# Substitutions in a minibinder against a DUF6527 family protein

The starting design is a 71-residue minibinder that lays two helices and a trailing loop against its target, a DUF6527 family protein from Pseudomonadota.

Target sequence, possibly one domain of the protein: MQWLLRWFQQLFGIIPKHRLFRCEEVPESLDLYTLYVVGSGGCYWLAVMVCPCGCGDLIQLSLASNGHPRWVVDEGVRRAASLHPSIHRTAGCRSHFFLKQGKVIWCRD

Starting binder: NPSEERQKRKVLRPRRKHRRKLKRKLRRAKRSGKASKAAIRRLQRRIRRTKRLMKRFKAQGIRFDPNDADQ

Predicted complex (target, then binder):
Amino acid sequence: MQWLLRWFQQLFGIIPKHRLFRCEEVPESLDLYTLYVVGSGGCYWLAVMVCPCGCGDLIQLSLASNGHPRWVVDEGVRRAASLHPSIHRTAGCRSHFFLKQGKVIWCRD
Amino acid sequence: NPSEERQKRKVLRPRRKHRRKLKRKLRRAKRSGKASKAAIRRLQRRIRRTKRLMKRFKAQGIRFDPNDADQ
């Protein structure tokens, strides 16, 4: 049932927006449309998401302010998640995309 | 790739520290005799999860591209 719904959404462009969720530790069970922002006391050091291509891999990005490489997270209306810069995987599915206002925007590179 | 190696250090070092902290908590809880079985199992699950997340991170490769035109 889940794969049929995703197939249908892919055909008709009805893909849920990624929402930002702040947590102290990565949860045991991860939602496909959530950007997990890990830290406490306003100090967030890691972002985690399931790769949106459907491969099931985890993407783990440093947010720490102690120099590059550093991704920046932004929270929009209704917790719509944004990341800067793009995510460009060099292993596995090799997906290249931006996450902007909860939407995955694929790069052609 | 130096950027990817710096990523590894920035993520793995805090996670190793966190895993050590959890292991110390587990030892104290067992030694005290006052912690419930559920509390002990929760600590064990958190330690295992931290280890699994480190393993998955070591297998990933992500390029850092600060020159993205859309930003």

The binder's first helix lies across target W45, L46 and the stretch from S62 to W71. Its second helix brings arginines to an acidic patch around target E25 and E28. The trailing loop pairs its backbone with target H88 and T90 and sets hydrophobic side chains against target W71. All structures and binding effects here come from computation, not from measurement.

The starting design serves as the current lead until a variant scores above it. Substitutions are always in the binder.

1. What do R49A and F57S do together? In the second helix, R49 forms a salt bridge with target E25, hydrogen-bonds to the V26 backbone and touches E28, while F57 rests on target Q60. Predicted affinity falls sharply. A49 hardly reaches the acidic patch, whereas S57 still meets target Q60. Losing the arginine's interactions is the likely cause, though removing the aromatic ring may contribute.

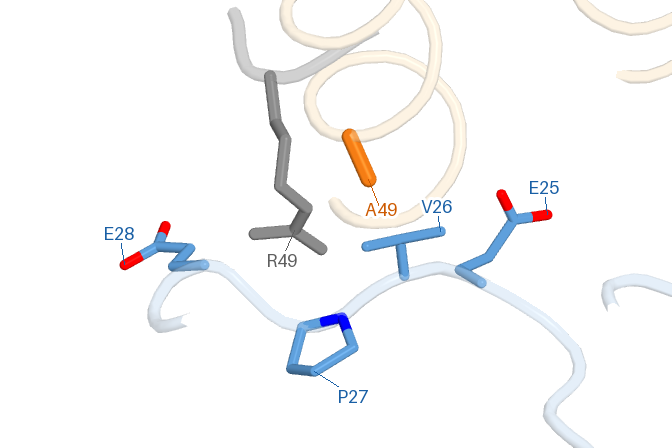
R49A beside target E25, V26 and E28, with the old side chain gray, the new one orange and target residues blue. Only one of the repeated predictions is pictured each time, with dashes for its possible hydrogen bonds; the text goes by what most predictions agree on, which may be fewer bonds.

2. How does the design respond to K10D and R56L? K10, in the first helix, touches target S62 and hydrogen-bonds to N66 and the surrounding loop backbone. R56, in the second, bonds to the backbone of target G56 and lies against L58. The pair is predicted to be harmless but no improvement, so it is not kept. D10 touches target A64, and L56 only grazes target L58 and Q60. The original hydrogen bonds appear dispensable.

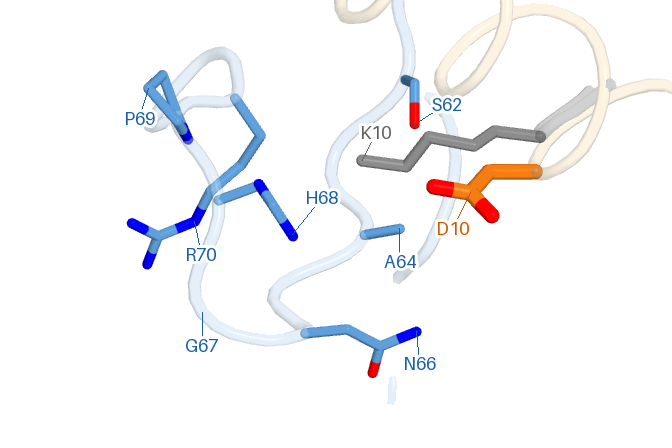
K10D near target S62, A64, N66 and P69.

3. What follows from R46N and R63Y? R46, in the second helix, makes a salt bridge with target E25, and loop residue R63 lies against target H88, backbone bonded to backbone. The variant scores below the current lead. Y63 preserves both contacts, while N46 touches target E25 without pairing charges. The missing salt bridge is the more plausible explanation.

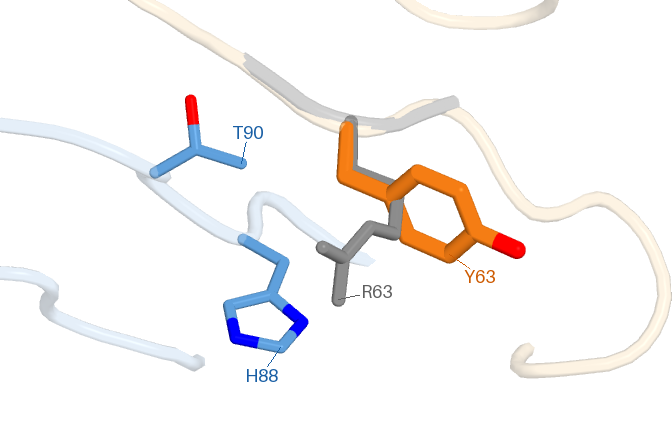
R63Y with target H88 and T90.

4. Suppose R56F and R63E replace the arginines that meet target G56 and L58, and target H88, respectively: what happens? By the model, this variant is far less likely to bind. It finds no reliable placement, so its contacts cannot be read. Since R56L was tolerated, losing that arginine seems an insufficient explanation; the bulky ring, the reversed charge at position 63, or both may be responsible.

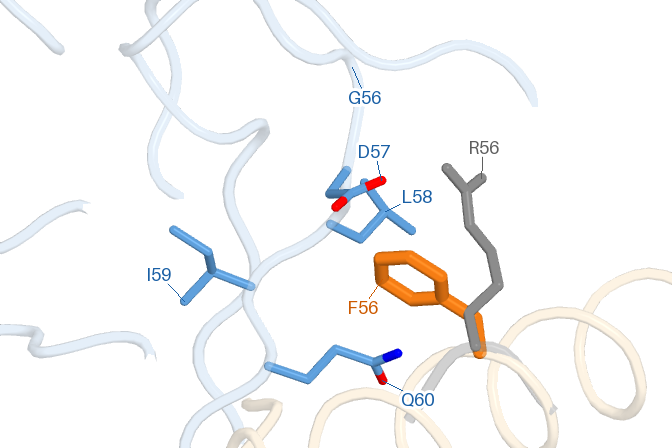
R56F laid onto the earlier design's pose, near target G56, L58 and Q60.

5. How do K10L and I62K fare? K10 bonds to the target loop around N66, and I62, in the binder's loop, nestles against target L61, W71 and R89. They are expected to reduce affinity greatly, and no dependable complex emerges. Position 10 has already accepted aspartate, so suspicion falls mainly on I62K, which would put a charge into a largely hydrophobic site.

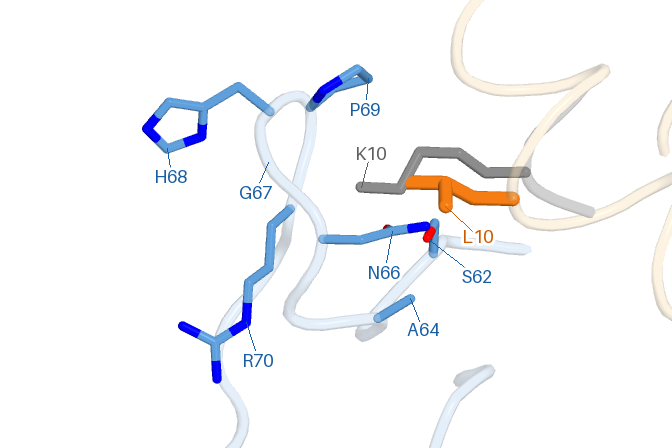
K10L laid onto the earlier design's pose, near target S62, A64 and N66.

6. What is the effect of P14K with L53N? P14, in the first helix, sits against target W45. L53, in the second, touches target V26 and uses its backbone to bond to target Q60. Predicted affinity rises, and both substitutions pass into the current lead. K14 still meets target W45, and N53 keeps the backbone bond but leaves V26. Binder V11 now also reaches target W45, while binder Q7 and K10 lose some contacts. These shifts do not clearly explain the gain. Removing a proline may steady the helix, but neither substitution is tested alone.

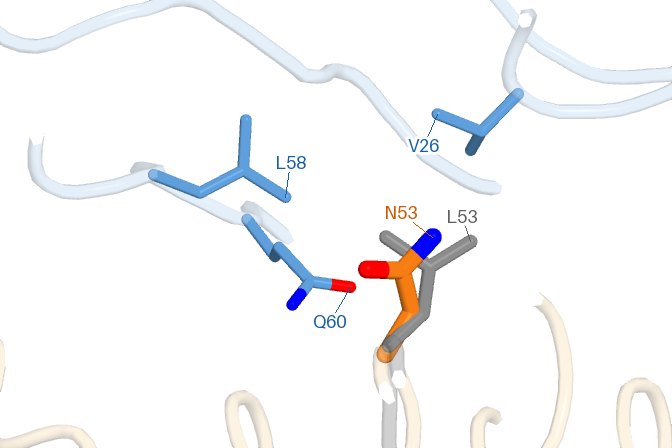
L53N among target V26, L58 and Q60.

7. Where do R56N and I62P leave the design? In the current lead, R56 touches target L58, and I62 contacts target L61 and W71. The combination is predicted to be very harmful, with no trustworthy bound arrangement. Proline may remove hydrophobic contact and distort the loop between its backbone bonds to the target. This fits the I62K result, although R56N could share responsibility.

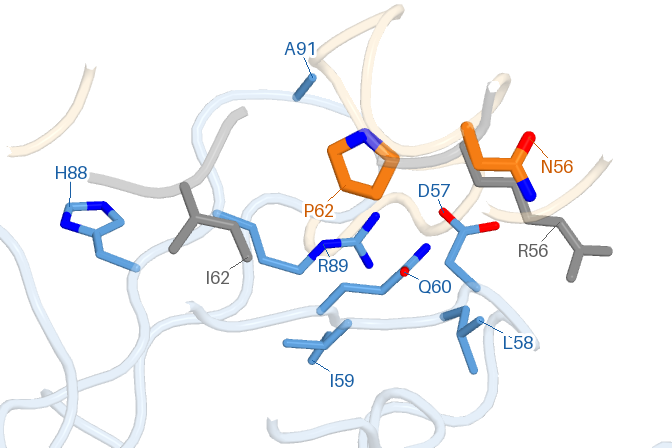
I62P and R56N laid onto the earlier design's pose, near target L58, Q60, H88 and R89.

8. Do R63M and F64H alter the prediction? R63 pairs with target H88, and its loop neighbour F64 fits against target P69, R70, W71 and P85. Predicted affinity holds about level, and the current lead stays. M63 retains the backbone bond and also touches target T90. H64 keeps the phenylalanine's partners and adds a hydrogen bond to the backbone of target R70. Apparently another flat ring can serve at 64, and position 63 needs no positive charge.

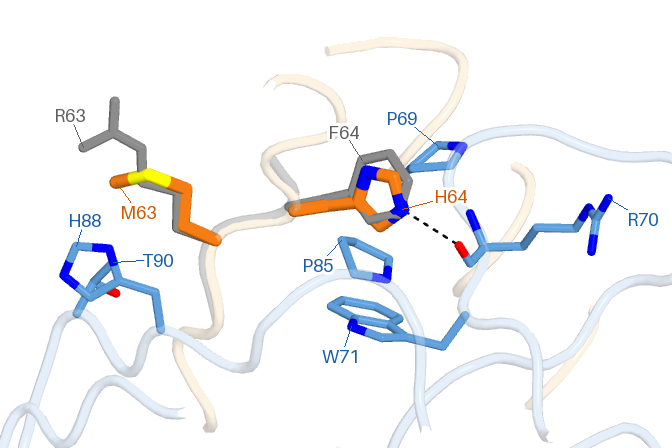
F64H and R63M with target P69, R70, W71, P85 and H88.

9. What comes of H18E and R49D? H18, in the first helix, hydrogen-bonds to target E25, and R49 now forms salt bridges with both target E25 and E28. The variant scores far below the current lead. E18 lands near target E25, and D49 near target E28. Repulsion between like charges probably replaces attraction, though each substitution's share is unknown.

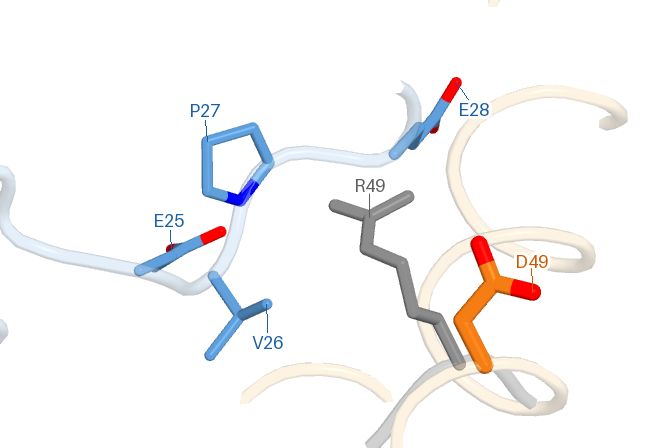
R49D beside target E25, V26, P27 and E28.

10. How does the model judge R46K and F64V? R46 pairs with target E25, while F64 lies against target P69, R70, W71 and P85. It finds the variant less likely to bind. K46 maintains the salt bridge, but V64 loses target R70. The likelier cost is that a small, branched side chain covers this surface less fully than phenylalanine or histidine.

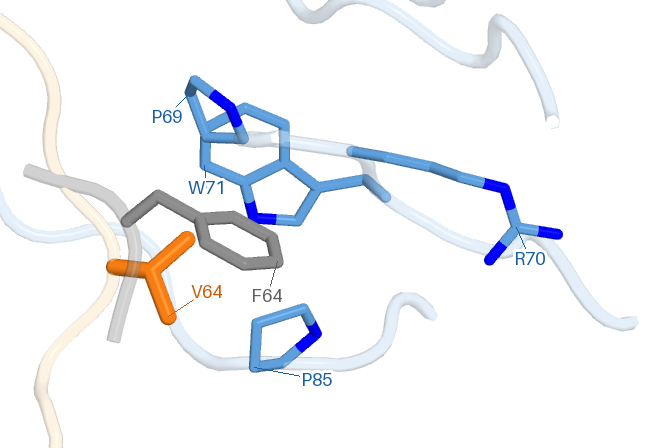
F64V with target P69, R70, W71 and P85.

11. What happens with S3K and V11I in the first helix? S3 hydrogen-bonds to the backbone of target H68, and V11 touches target W45, L46 and S62. The variant scores about even with the current lead and is not adopted. K3 only brushes target H68, while I11 keeps target W45 and S62. The serine's bond seems to matter little, and position 11 appears to have room for another carbon.

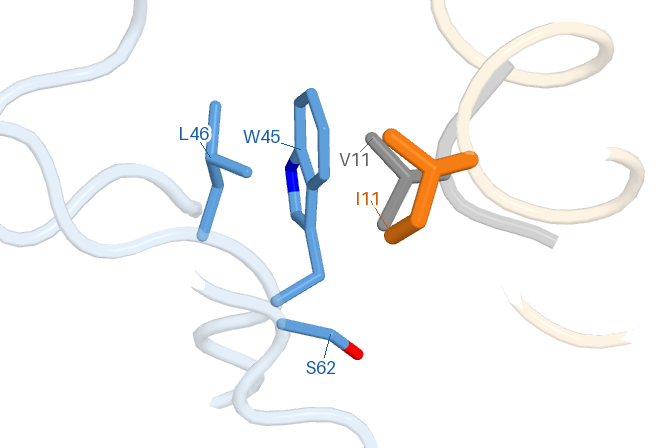
V11I near target W45, L46 and S62.

12. How do R15M and R49K compare with the arginines they replace? R15, in the first helix, rests on target W45 and bonds to target Q60; R49 bridges target E25 and E28. Expected affinity is essentially unchanged, so the current lead stands. M15 contacts target W45 and L46. K49 gives up the salt bridges but touches target E28 and bonds to the P27 backbone. A positive charge near the patch may suffice, or better packing at 15 may offset a loss.

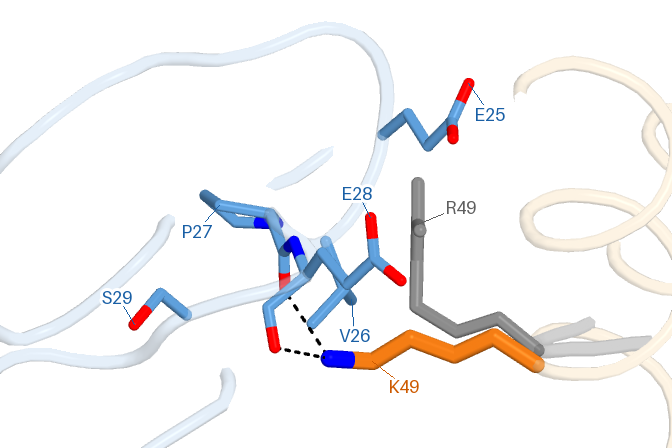
R49K beside target E25, P27 and E28.

13. What results from R46F and D65F? R46 holds its salt bridge with target E25, whereas loop residue D65 scarcely contacts target P85. Predicted affinity falls steeply. F46 merely skims target V26, and F65 settles against target H88. As with R46N, losing the charge pair is a likely cause, though the new ring at 65 could also disturb the loop.

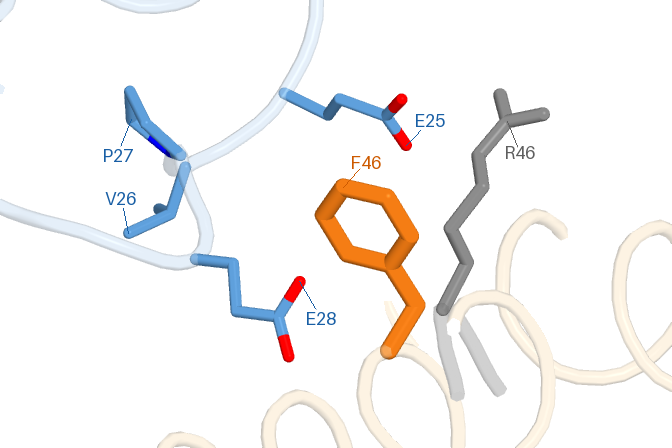
R46F near target E25, V26 and E28.

14. What do D70Q and Q71W do at the binder's tail? D70 makes a salt bridge with target K100, and Q71 lightly touches target F98. They are predicted to be harmless, without benefit, and are left behind. Q70 loses the salt bridge, and W71 finds no lasting partner. The tip of the chain probably contributes little, perhaps because it is mobile and exposed.

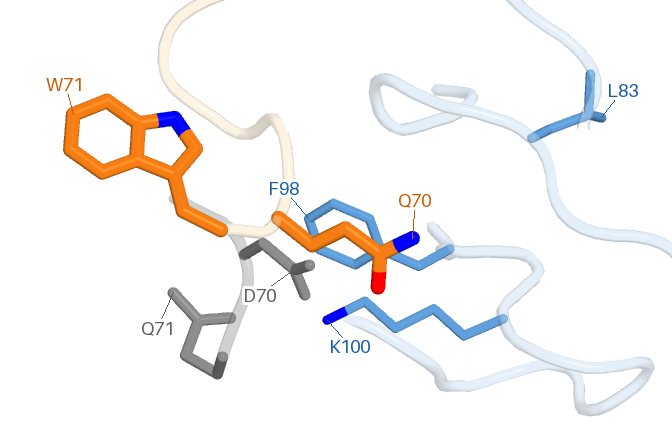
D70Q and Q71W with target L83, F98 and K100.

15. How does R15F with G61E turn out? R15 contacts target W45 and Q60, and loop residue G61 hydrogen-bonds through its backbone to target T90. The pair is expected to enhance affinity, and both join the current lead. F15 trades the bond to target Q60 for packing across W45 and L46. E61 preserves the backbone bonds and adds contact with target A91. Binder Q7 and K10 also gain bonds to the backbone of target A64 and S65, respectively. Methionine at 15 reached the same partners without a net gain, so the benefit may come from the broader ring, from E61, or from both.

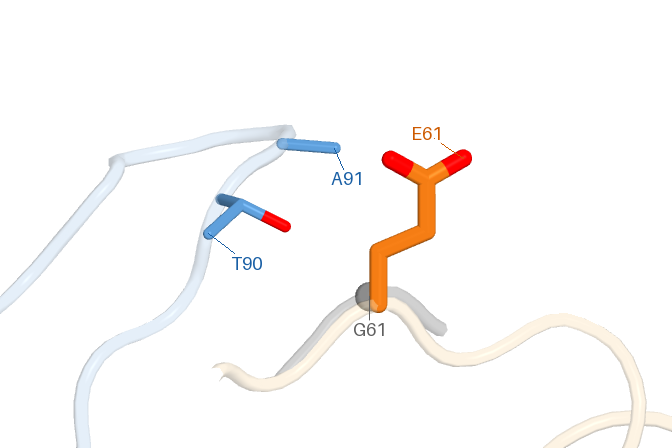
G61E beside target T90 and A91.

16. What is the outcome of Q7T and V11Y in the first helix? Q7 hydrogen-bonds to the backbone of target A64, G67 and P69, while V11 touches target W45 and S62. The substitutions are predicted to be harmful. T7 loses those bonds and touches target R70 instead. Y11 keeps its packing and adds bonds to the backbone of target W45 and L63, but binder S3, E4 and K10 all lose contacts. Threonine may be too short, or tyrosine may push the helix out of place.

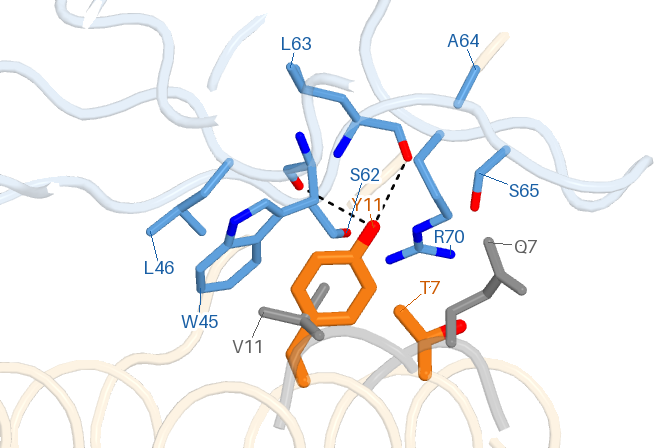
Q7T and V11Y among target W45, S62, L63, A64 and R70.

The best design overall comes from trial 15. It carries P14K, R15F, L53N and G61E, has a confidently modelled interface, and scores far above the start in predicted affinity.

Final binder: NPSEERQKRKVLRKFRKHRRKLKRKLRRAKRSGKASKAAIRRLQRRIRRTKRNMKRFKAQEIRFDPNDADQ

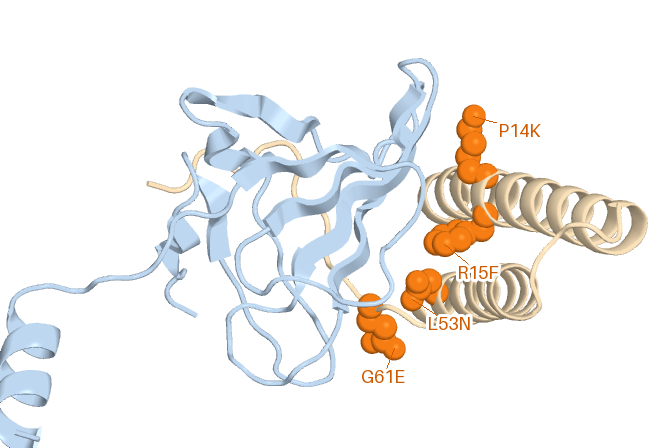
The whole final complex, with the target pale blue, the binder pale orange and side chains that differ from the start as orange spheres.

The predictions favor a binder that engages three parts of this target, although paired substitutions make each assignment an inference. At the acidic patch around target E25 and E28, they favor long, positive side chains at binder positions 46 and 49, with H18 as a hydrogen-bonding neighbour. Along target W45, L46 and the loop around G67, they favor a first helix with glutamine at 7, valine or isoleucine at 11 and phenylalanine at 15. Lysine in place of proline at 14 is favored together with asparagine at 53.

Around target L61, W71 and P85, they favor a hydrophobic side chain such as isoleucine at binder position 62 and a flat ring at 64. Binder positions 61 and 63 bond through their backbones to target T90 and H88 and accept some side-chain changes, while positions 3, 70 and 71 appear forgiving. The predictions argue against acidic residues facing the acidic patch, uncharged replacements at 46 or 49, lysine or proline at 62, and a small side chain at 64.